The target was the glyoxalase/fosfomycin resistance/dioxygenase domain-containing protein from Marinomonas.

Target sequence: MSQHTVFVENLADATSYYQSVFGLQPKVGSESSEPTPSLSLSASGANKQGVSLLLVEDALAAMEATKVSHSMSAIEWHSAQFWEDYHAFSGFGVVFESLPNEQAQHKQVTFMDAYGVHWQLIATE

Starting minibinder: QNYYSEEQLEELRKVLFALAEASEPNPELFEEFKLLIEKYGFSRREIRELMREYWRSKLARAAQ

Here is the predicted structure of the unmutated complex.
Amino acid sequence: MSQHTVFVENLADATSYYQSVFGLQPKVGSESSEPTPSLSLSASGANKQGVSLLLVEDALAAMEATKVSHSMSAIEWHSAQFWEDYHAFSGFGVVFESLPNEQAQHKQVTFMDAYGVHWQLIATE
Amino acid sequence: QNYYSEEQLEELRKVLFALAEASEPNPELFEEFKLLIEKYGFSRREIRELMREYWRSKLARAAQ
Repeated sequence: MSQHTVFVENLADATSYYQSVFGLQPKVGSESSEPTPSLSLSASGANKQGVSLLLVEDALAAMEATKVSHSMSAIEWHSAQFWEDYHAFSGFGVVFESLPNEQAQHKQVTFMDAYGVHWQLIATE
Repeated sequence: QNYYSEEQLEELRKVLFALAEASEPNPELFEEFKLLIEKYGFSRREIRELMREYWRSKLARAAQ
């Protein structure tokens, strides 16, 4: 399971975002101030997603990240209730990159979050 | 300095917010959103800031 690095302008704001929108939680003991402030977040609870993000507070790096289309694949978000999760993510203002694909064996849609991370919401059933 | 007018940004904000408030996928609104981004050349940075604006406004409404 690889960790995704996200460069952000304000670590506290980004942590709050990922906790609220994705339910991610800080990993105990992962906070660092050197070379710049950083914190690891991961999914927890019964419906583990296998998601791990390293948030790094670096405004210059965050700006540089906006200049490239992408440098990583979409992170999978597995959902037992696809439309409920779709609606929840939509209500937090994520940008869906397409209409949901309902013709595949598992419903799926990709979206971008407010920090430019790409996700794939995919139905488990 | 912005490379677009306040009126153009307001147009994008309204469409993004309407998409976020939709109860189901809206193909027409989705296409309008994509066309506005192409038409005015909004960067990923501006889109991300609008997404954060929406999220913060949603939290503020929920707290009331």

All structures and outcomes were computed rather than measured, and real binding may differ from these predictions.

The first variant, W55F/L59K, gave a large predicted gain and became the incumbent. On the binder's third helix, Phe55 kept tryptophan's contacts with target Tyr17, Ser20 and Phe92, while exchanging Ser16 for Val21. Lys59 hydrogen-bonded to target Ser16, whereas leucine had found no steady partner. The smaller ring may have fitted this largely hydrophobic patch better, but either mutation could have driven the gain.

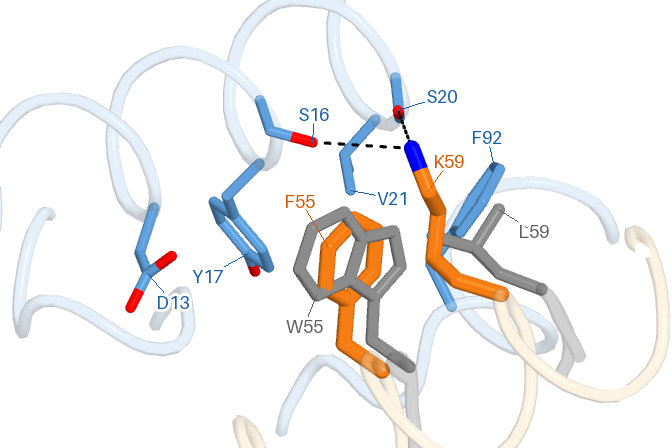
W55F/L59K near target Ser16, Tyr17, Val21 and Phe92, with old side chains gray, new ones orange and target residues blue. The close-ups each come from a single predicted structure, whose polar contacts are dashed; only those that persist from model to model count as bonds in the text.

R44K/M51Q/Y54K ranked higher and was carried forward. Binder Met51 had only packed against the target, whereas Gln51 hydrogen-bonded to the backbone of Gly93, Met112 and Asp113 while still touching Val95 and Ala114. Lys44, replacing a loosely engaged arginine, bonded to the target backbone at Val68. Lys54 gave up tyrosine's contact with target Phe92 and took over a bond to Gly91 from binder Lys58. Together, the mutations suggested that exposed target backbone rewarded hydrogen-bonding side chains.

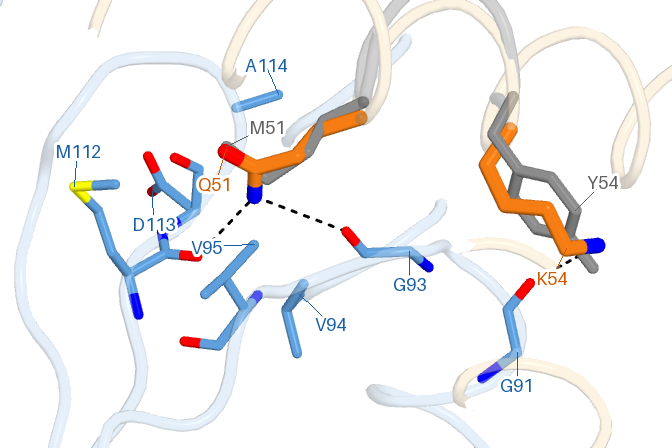
M51Q/Y54K beside target Gly91, Gly93, Met112 and Asp113.

Predicted affinity fell sharply with S23Q/Q51L. Binder loop residue 23 kept its backbone bond to target His87. Leu51 packed on target Gly93, Val94, Val95 and Ala114 but could not reproduce the amide's hydrogen bonds, the likeliest cause of the loss.

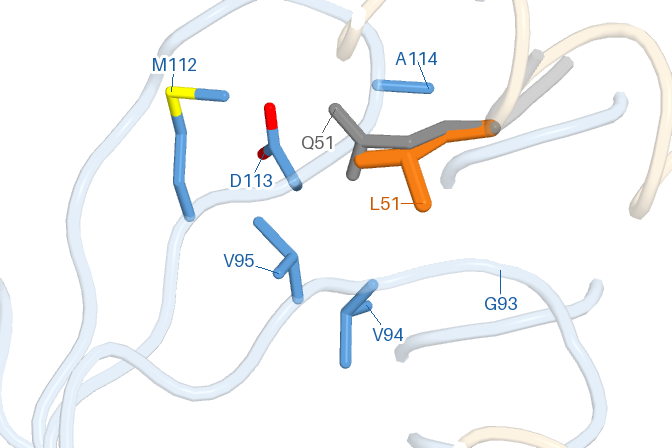
Q51L among target Gly93, Val94, Val95 and Ala114.

F30Y/Q51Y ranked far lower, and no reliable complex was predicted. Phe30, on the binder's second helix, had rested on target Glu97, Ser98 and Leu99. Tyrosine may have been too bulky for the site of Gln51, although the two effects could not be separated.

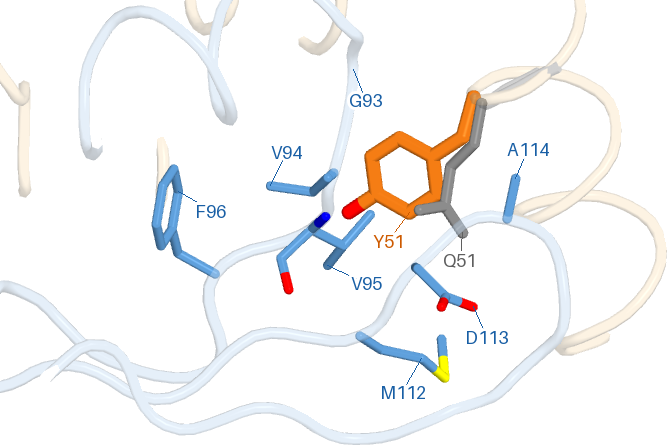
Q51Y, overlaid on the incumbent's pose, near target Gly93, Met112 and Asp113.

The calculation disfavored L16I/F30Y. Ile16, on the binder's first helix, lost leucine's faint contact with target Gly93 and Val95. Tyr30 gained hydrogen bonds to the target backbone at Glu97 and Ser98 but left Leu99, and binder Lys54 lost its bond to Gly91. Adding hydrogen bonds was therefore no guarantee of improvement.

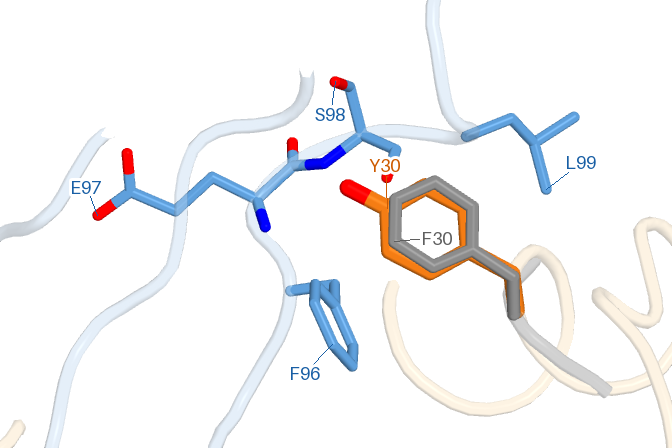
F30Y beside target Glu97, Ser98 and Leu99.

S23H/P25M/P27V produced a large predicted loss. Its placement on the target was uncertain. Binder Ser23 had bonded through its backbone to target His87, Pro25 had packed on Trp83, Tyr86 and Pro100, and Pro27 on Leu99. Removing both prolines may have loosened the turn into the second helix.

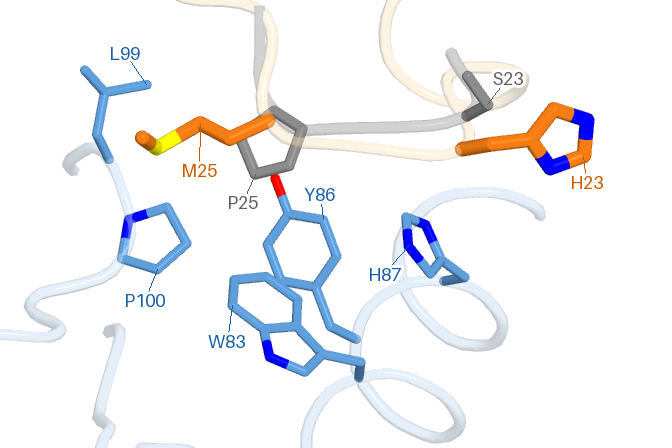
P25M/S23H, overlaid on the incumbent's pose, near target Trp83, Tyr86 and His87.

For L19V/I47T/K59H, predicted affinity was much lower. Binder Val19 retained the backbone bond to target Ser90, and Thr47, like isoleucine, only grazed the target. The shorter His59 lacked the bonds that lysine had been making to target Ser16 and Ser20, and binder Lys54 released Gly91. These polar losses plausibly contributed.

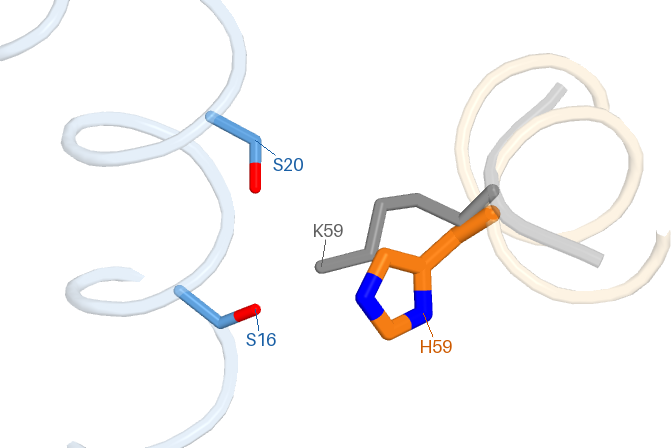
K59H opposite target Ser16 and Ser20.

R52P/F55H was strongly disfavored by the calculation, which could not place it with confidence. Binder Arg52 had formed a salt bridge with target Glu9, bonded to the Ala114 backbone and packed on Tyr115. Proline lacked that charge and reach and probably disturbed the helix, while histidine offered a more polar ring than Phe55.

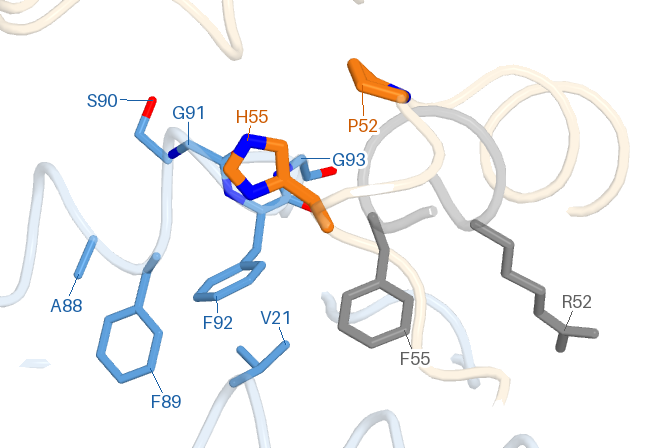
F55H/R52P, overlaid on the incumbent's pose, with target Val21, Gly91 and Phe92.

With E24Q/R45L/Q51F, the design ranked far lower and had no dependable binding mode. Binder Glu24 had only brushed target His87, and Arg45 had been equally peripheral at Met63 and Thr66. Suspicion thus fell on Phe51, whose ring could not supply glutamine's hydrogen bonds.

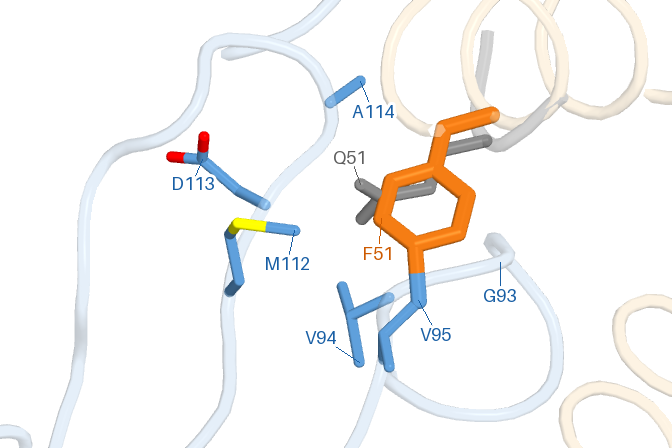
Q51F near target Gly93, Met112 and Asp113.

A large predicted loss followed P25A/R48K, for which the complex was poorly defined. Binder Arg48 had lain along target Ala114, Tyr115 and Gly116, where its flat guanidinium group may have packed better than lysine could. Alanine also offered less surface and rigidity than Pro25, so either mutation might have been responsible.

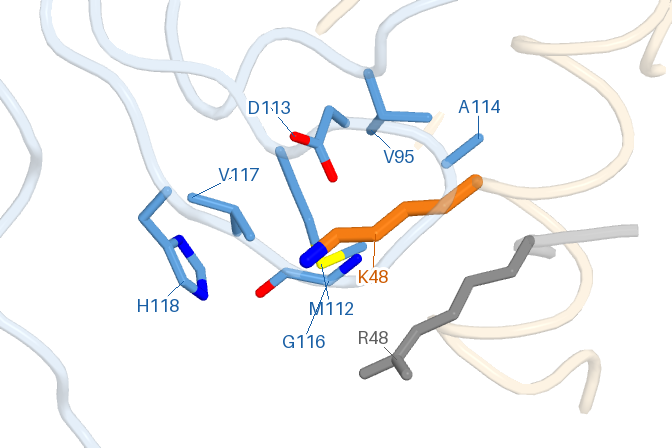
R48K, overlaid on the incumbent's pose, near target Ala114 and Gly116.

A20V/R45T/F55R ranked far below the incumbent, without a trustworthy orientation. Binder Ala20 and Arg45 had made only glancing contacts, the former with target Ser90, Gly91 and Gly93. Arg55 probably suited the hydrophobic patch at target Val21 and Phe92 poorly, and valine may have crowded position 20.

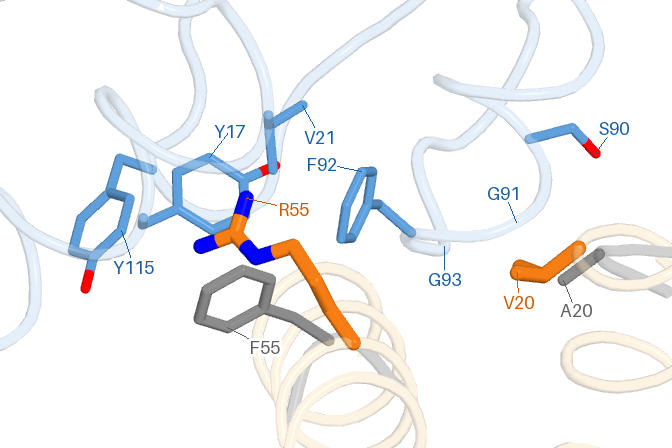
F55R/A20V, overlaid on the incumbent's pose, near target Tyr17, Val21 and Ser90.

Q51M/F55H/K58R lowered predicted affinity steeply and left the docking unresolved. Methionine had allowed a complex earlier, so its return alone seemed an incomplete explanation. Here the removal of the binder's Gln51 amide coincided with a more polar ring at 55 and replacement of Lys58, which had packed on target Phe92.

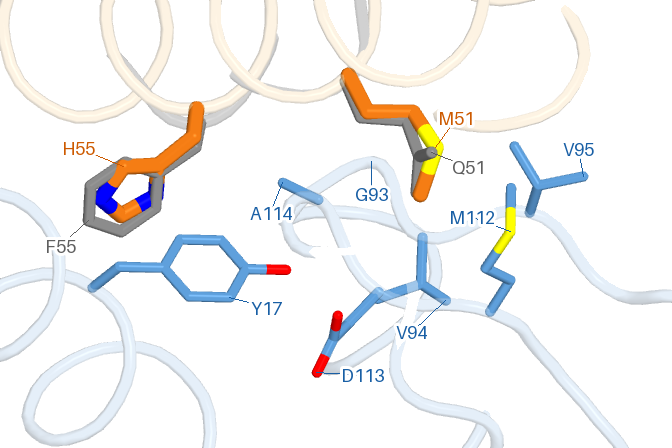
Q51M/F55H with target Tyr17, Gly93 and Met112.

The calculation heavily disfavored A20I/F55L/K58Q. No convincing arrangement emerged. Leucine preserved hydrophobicity at binder position 55 but lacked a ring to set against target Tyr17 and Phe92. Added bulk at 20 or the shorter side chain at 58 could also have mattered.

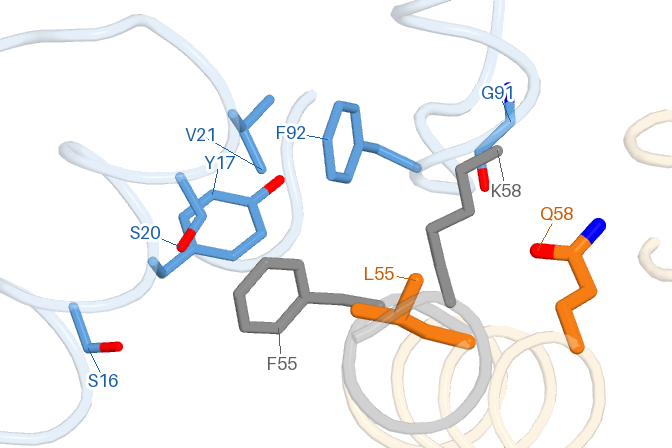
F55L/K58Q near target Tyr17, Val21 and Phe92.

Predicted affinity dropped greatly for A20E/F30Y, and the pose was unreliable. Since Tyr30 had permitted a complex alongside L16I, Glu20 was the stronger suspect. It would have brought bulk and negative charge close to backbone carbonyls around target Ser90 and Gly91.

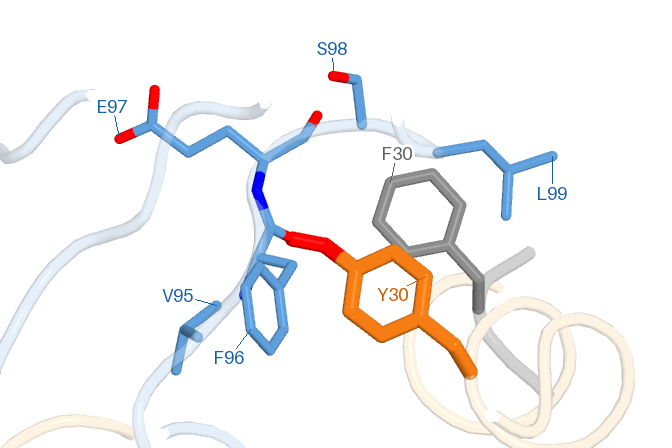
F30Y near target Phe96, Glu97, Ser98 and Leu99.

P25K/R52Q ranked lower. Binder Lys25 maintained proline's packing partners and added a salt bridge to target Glu102. Gln52 kept the bond to target Ala114 but, being neutral, lost the salt bridge to Glu9. The bonds from binder Lys54 to Gly91 and Lys59 to Ser20 also disappeared, and the new ion pair apparently did not compensate.

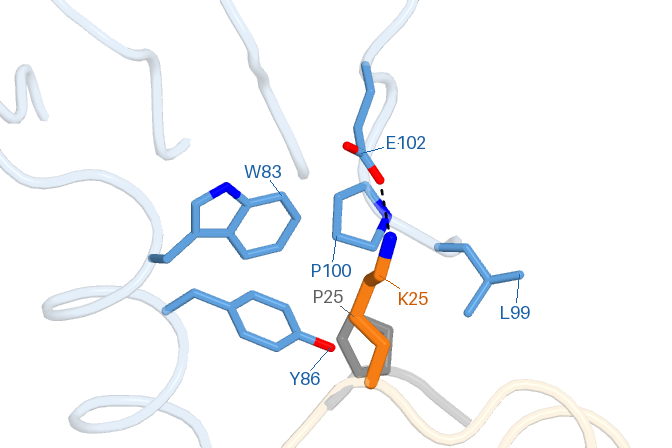
P25K beside target Trp83, Tyr86, Pro100 and Glu102.

The outcome of P25W/I47L/K58T was a predicted loss. Binder Trp25 exchanged target Trp83 for Leu99, Leu47 reached Met112, and Thr58 bonded to the Gly91 backbone while still touching Phe92. However, binder Ser23 lost its bond to His87, Pro27 left Leu99, and Gln51 lost its bond to Gly93. The large indole may have displaced the loop.

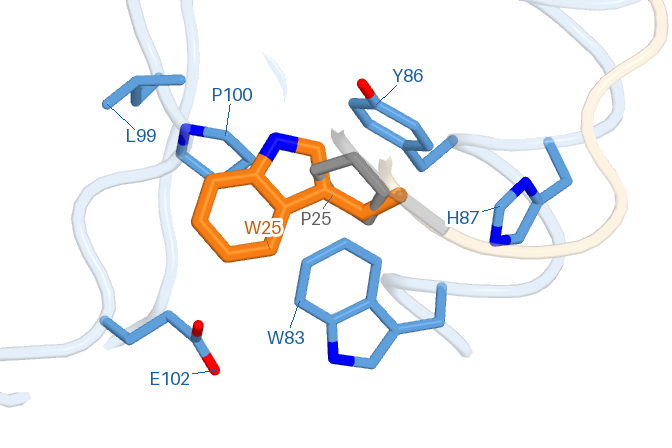
P25W among target Trp83, Tyr86, Leu99 and Pro100.

Q51N/K59S ranked much lower, with no well-determined interface. Both mutations preserved polarity but shortened the side chain. Binder Asn51 may have fallen short of the target backbone at Gly93, Met112 and Asp113, and Ser59 short of Ser16 and Ser20.

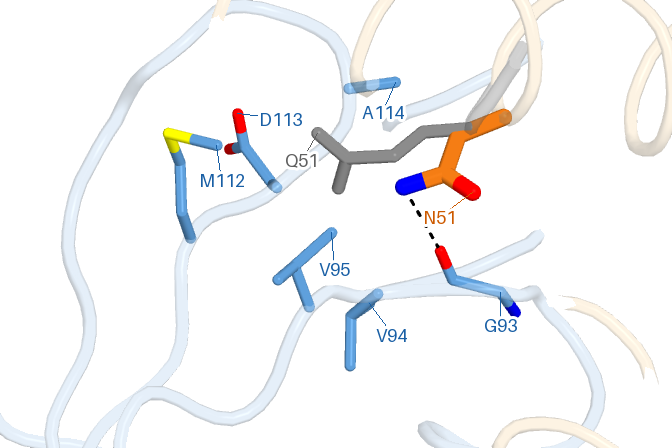
Q51N facing target Gly93, Met112 and Asp113.

R45M/K59R left predicted affinity essentially unchanged, and the incumbent was retained. Binder Met45 stayed peripheral, skimming target Glu9 and Thr66. Arg59 kept the bond to target Ser16 but not Ser20, suggesting that another long hydrogen-bond donor could serve here.

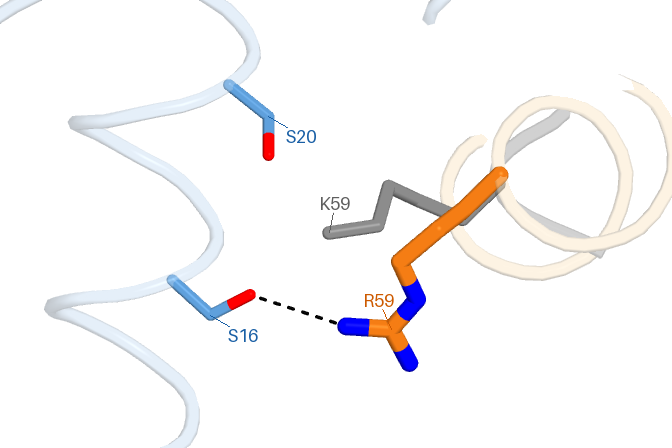
K59R opposite target Ser16 and Ser20.

Predicted affinity rose with L19F/A62L, which became the incumbent. Binder Phe19 packed on target Phe96, and the backbone bond to Ser90 passed from residue 19 to Ala20. Leu62 reached target Phe92, where alanine had made no lasting contact, and binder Phe55 gained a backbone bond to the same residue. Added hydrophobic packing probably outweighed the lost contacts of binder Arg48 with Gly116 and Lys59 with Ser20, although neither mutation was tested alone.

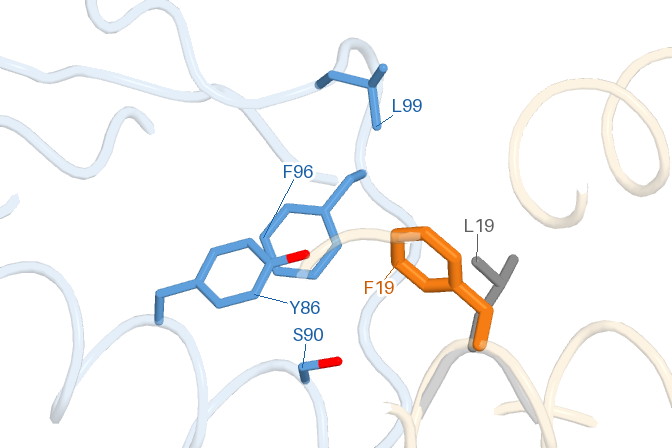
L19F near target Tyr86, Ser90, Phe96 and Leu99.

This variant was the best overall and ranked far higher than the starting design, with a confidently predicted interface. It carried W55F/L59K, R44K/M51Q/Y54K and L19F/A62L.

Final sequence: QNYYSEEQLEELRKVLFAFAEASEPNPELFEEFKLLIEKYGFSKREIRELQREKFRSKKARLAQ

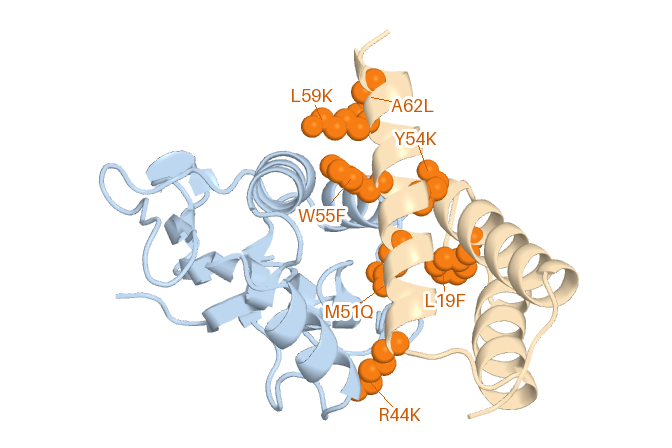
The final complex, with the target pale blue, the binder pale orange and side chains differing from the start as orange spheres.

Because mutations were always combined, preferences at single positions remained inferences. The predictions favored a third helix that paired hydrophobic packing with hydrogen bonds to exposed target backbone. Central were binder Gln51, reaching target Gly93, Met112 and Asp113, and aromatic Phe55, against Tyr17, Val21 and Phe92, with Leu62 extending the cover of Phe92. Long basic side chains surrounded them: Lys44 at target Val68, Arg48 along Tyr115, Arg52 at Glu9, Lys54 and Lys58 near Gly91, and lysine or arginine at 59 for Ser16. Elsewhere, the calculation favored binder Phe19 and Phe30 around target Phe96, a small Ala20 beside Ser90, and prolines at 25 and 27 against Trp83, Tyr86, Leu99 and Pro100.

The disfavored variants suggested avoiding nonpolar, aromatic or shorter replacements for binder Gln51, polar or aliphatic residues at 55, and short side chains at 59. Bulk at 20, removal of the charge at 52 and replacement of the prolines likewise accompanied predicted losses.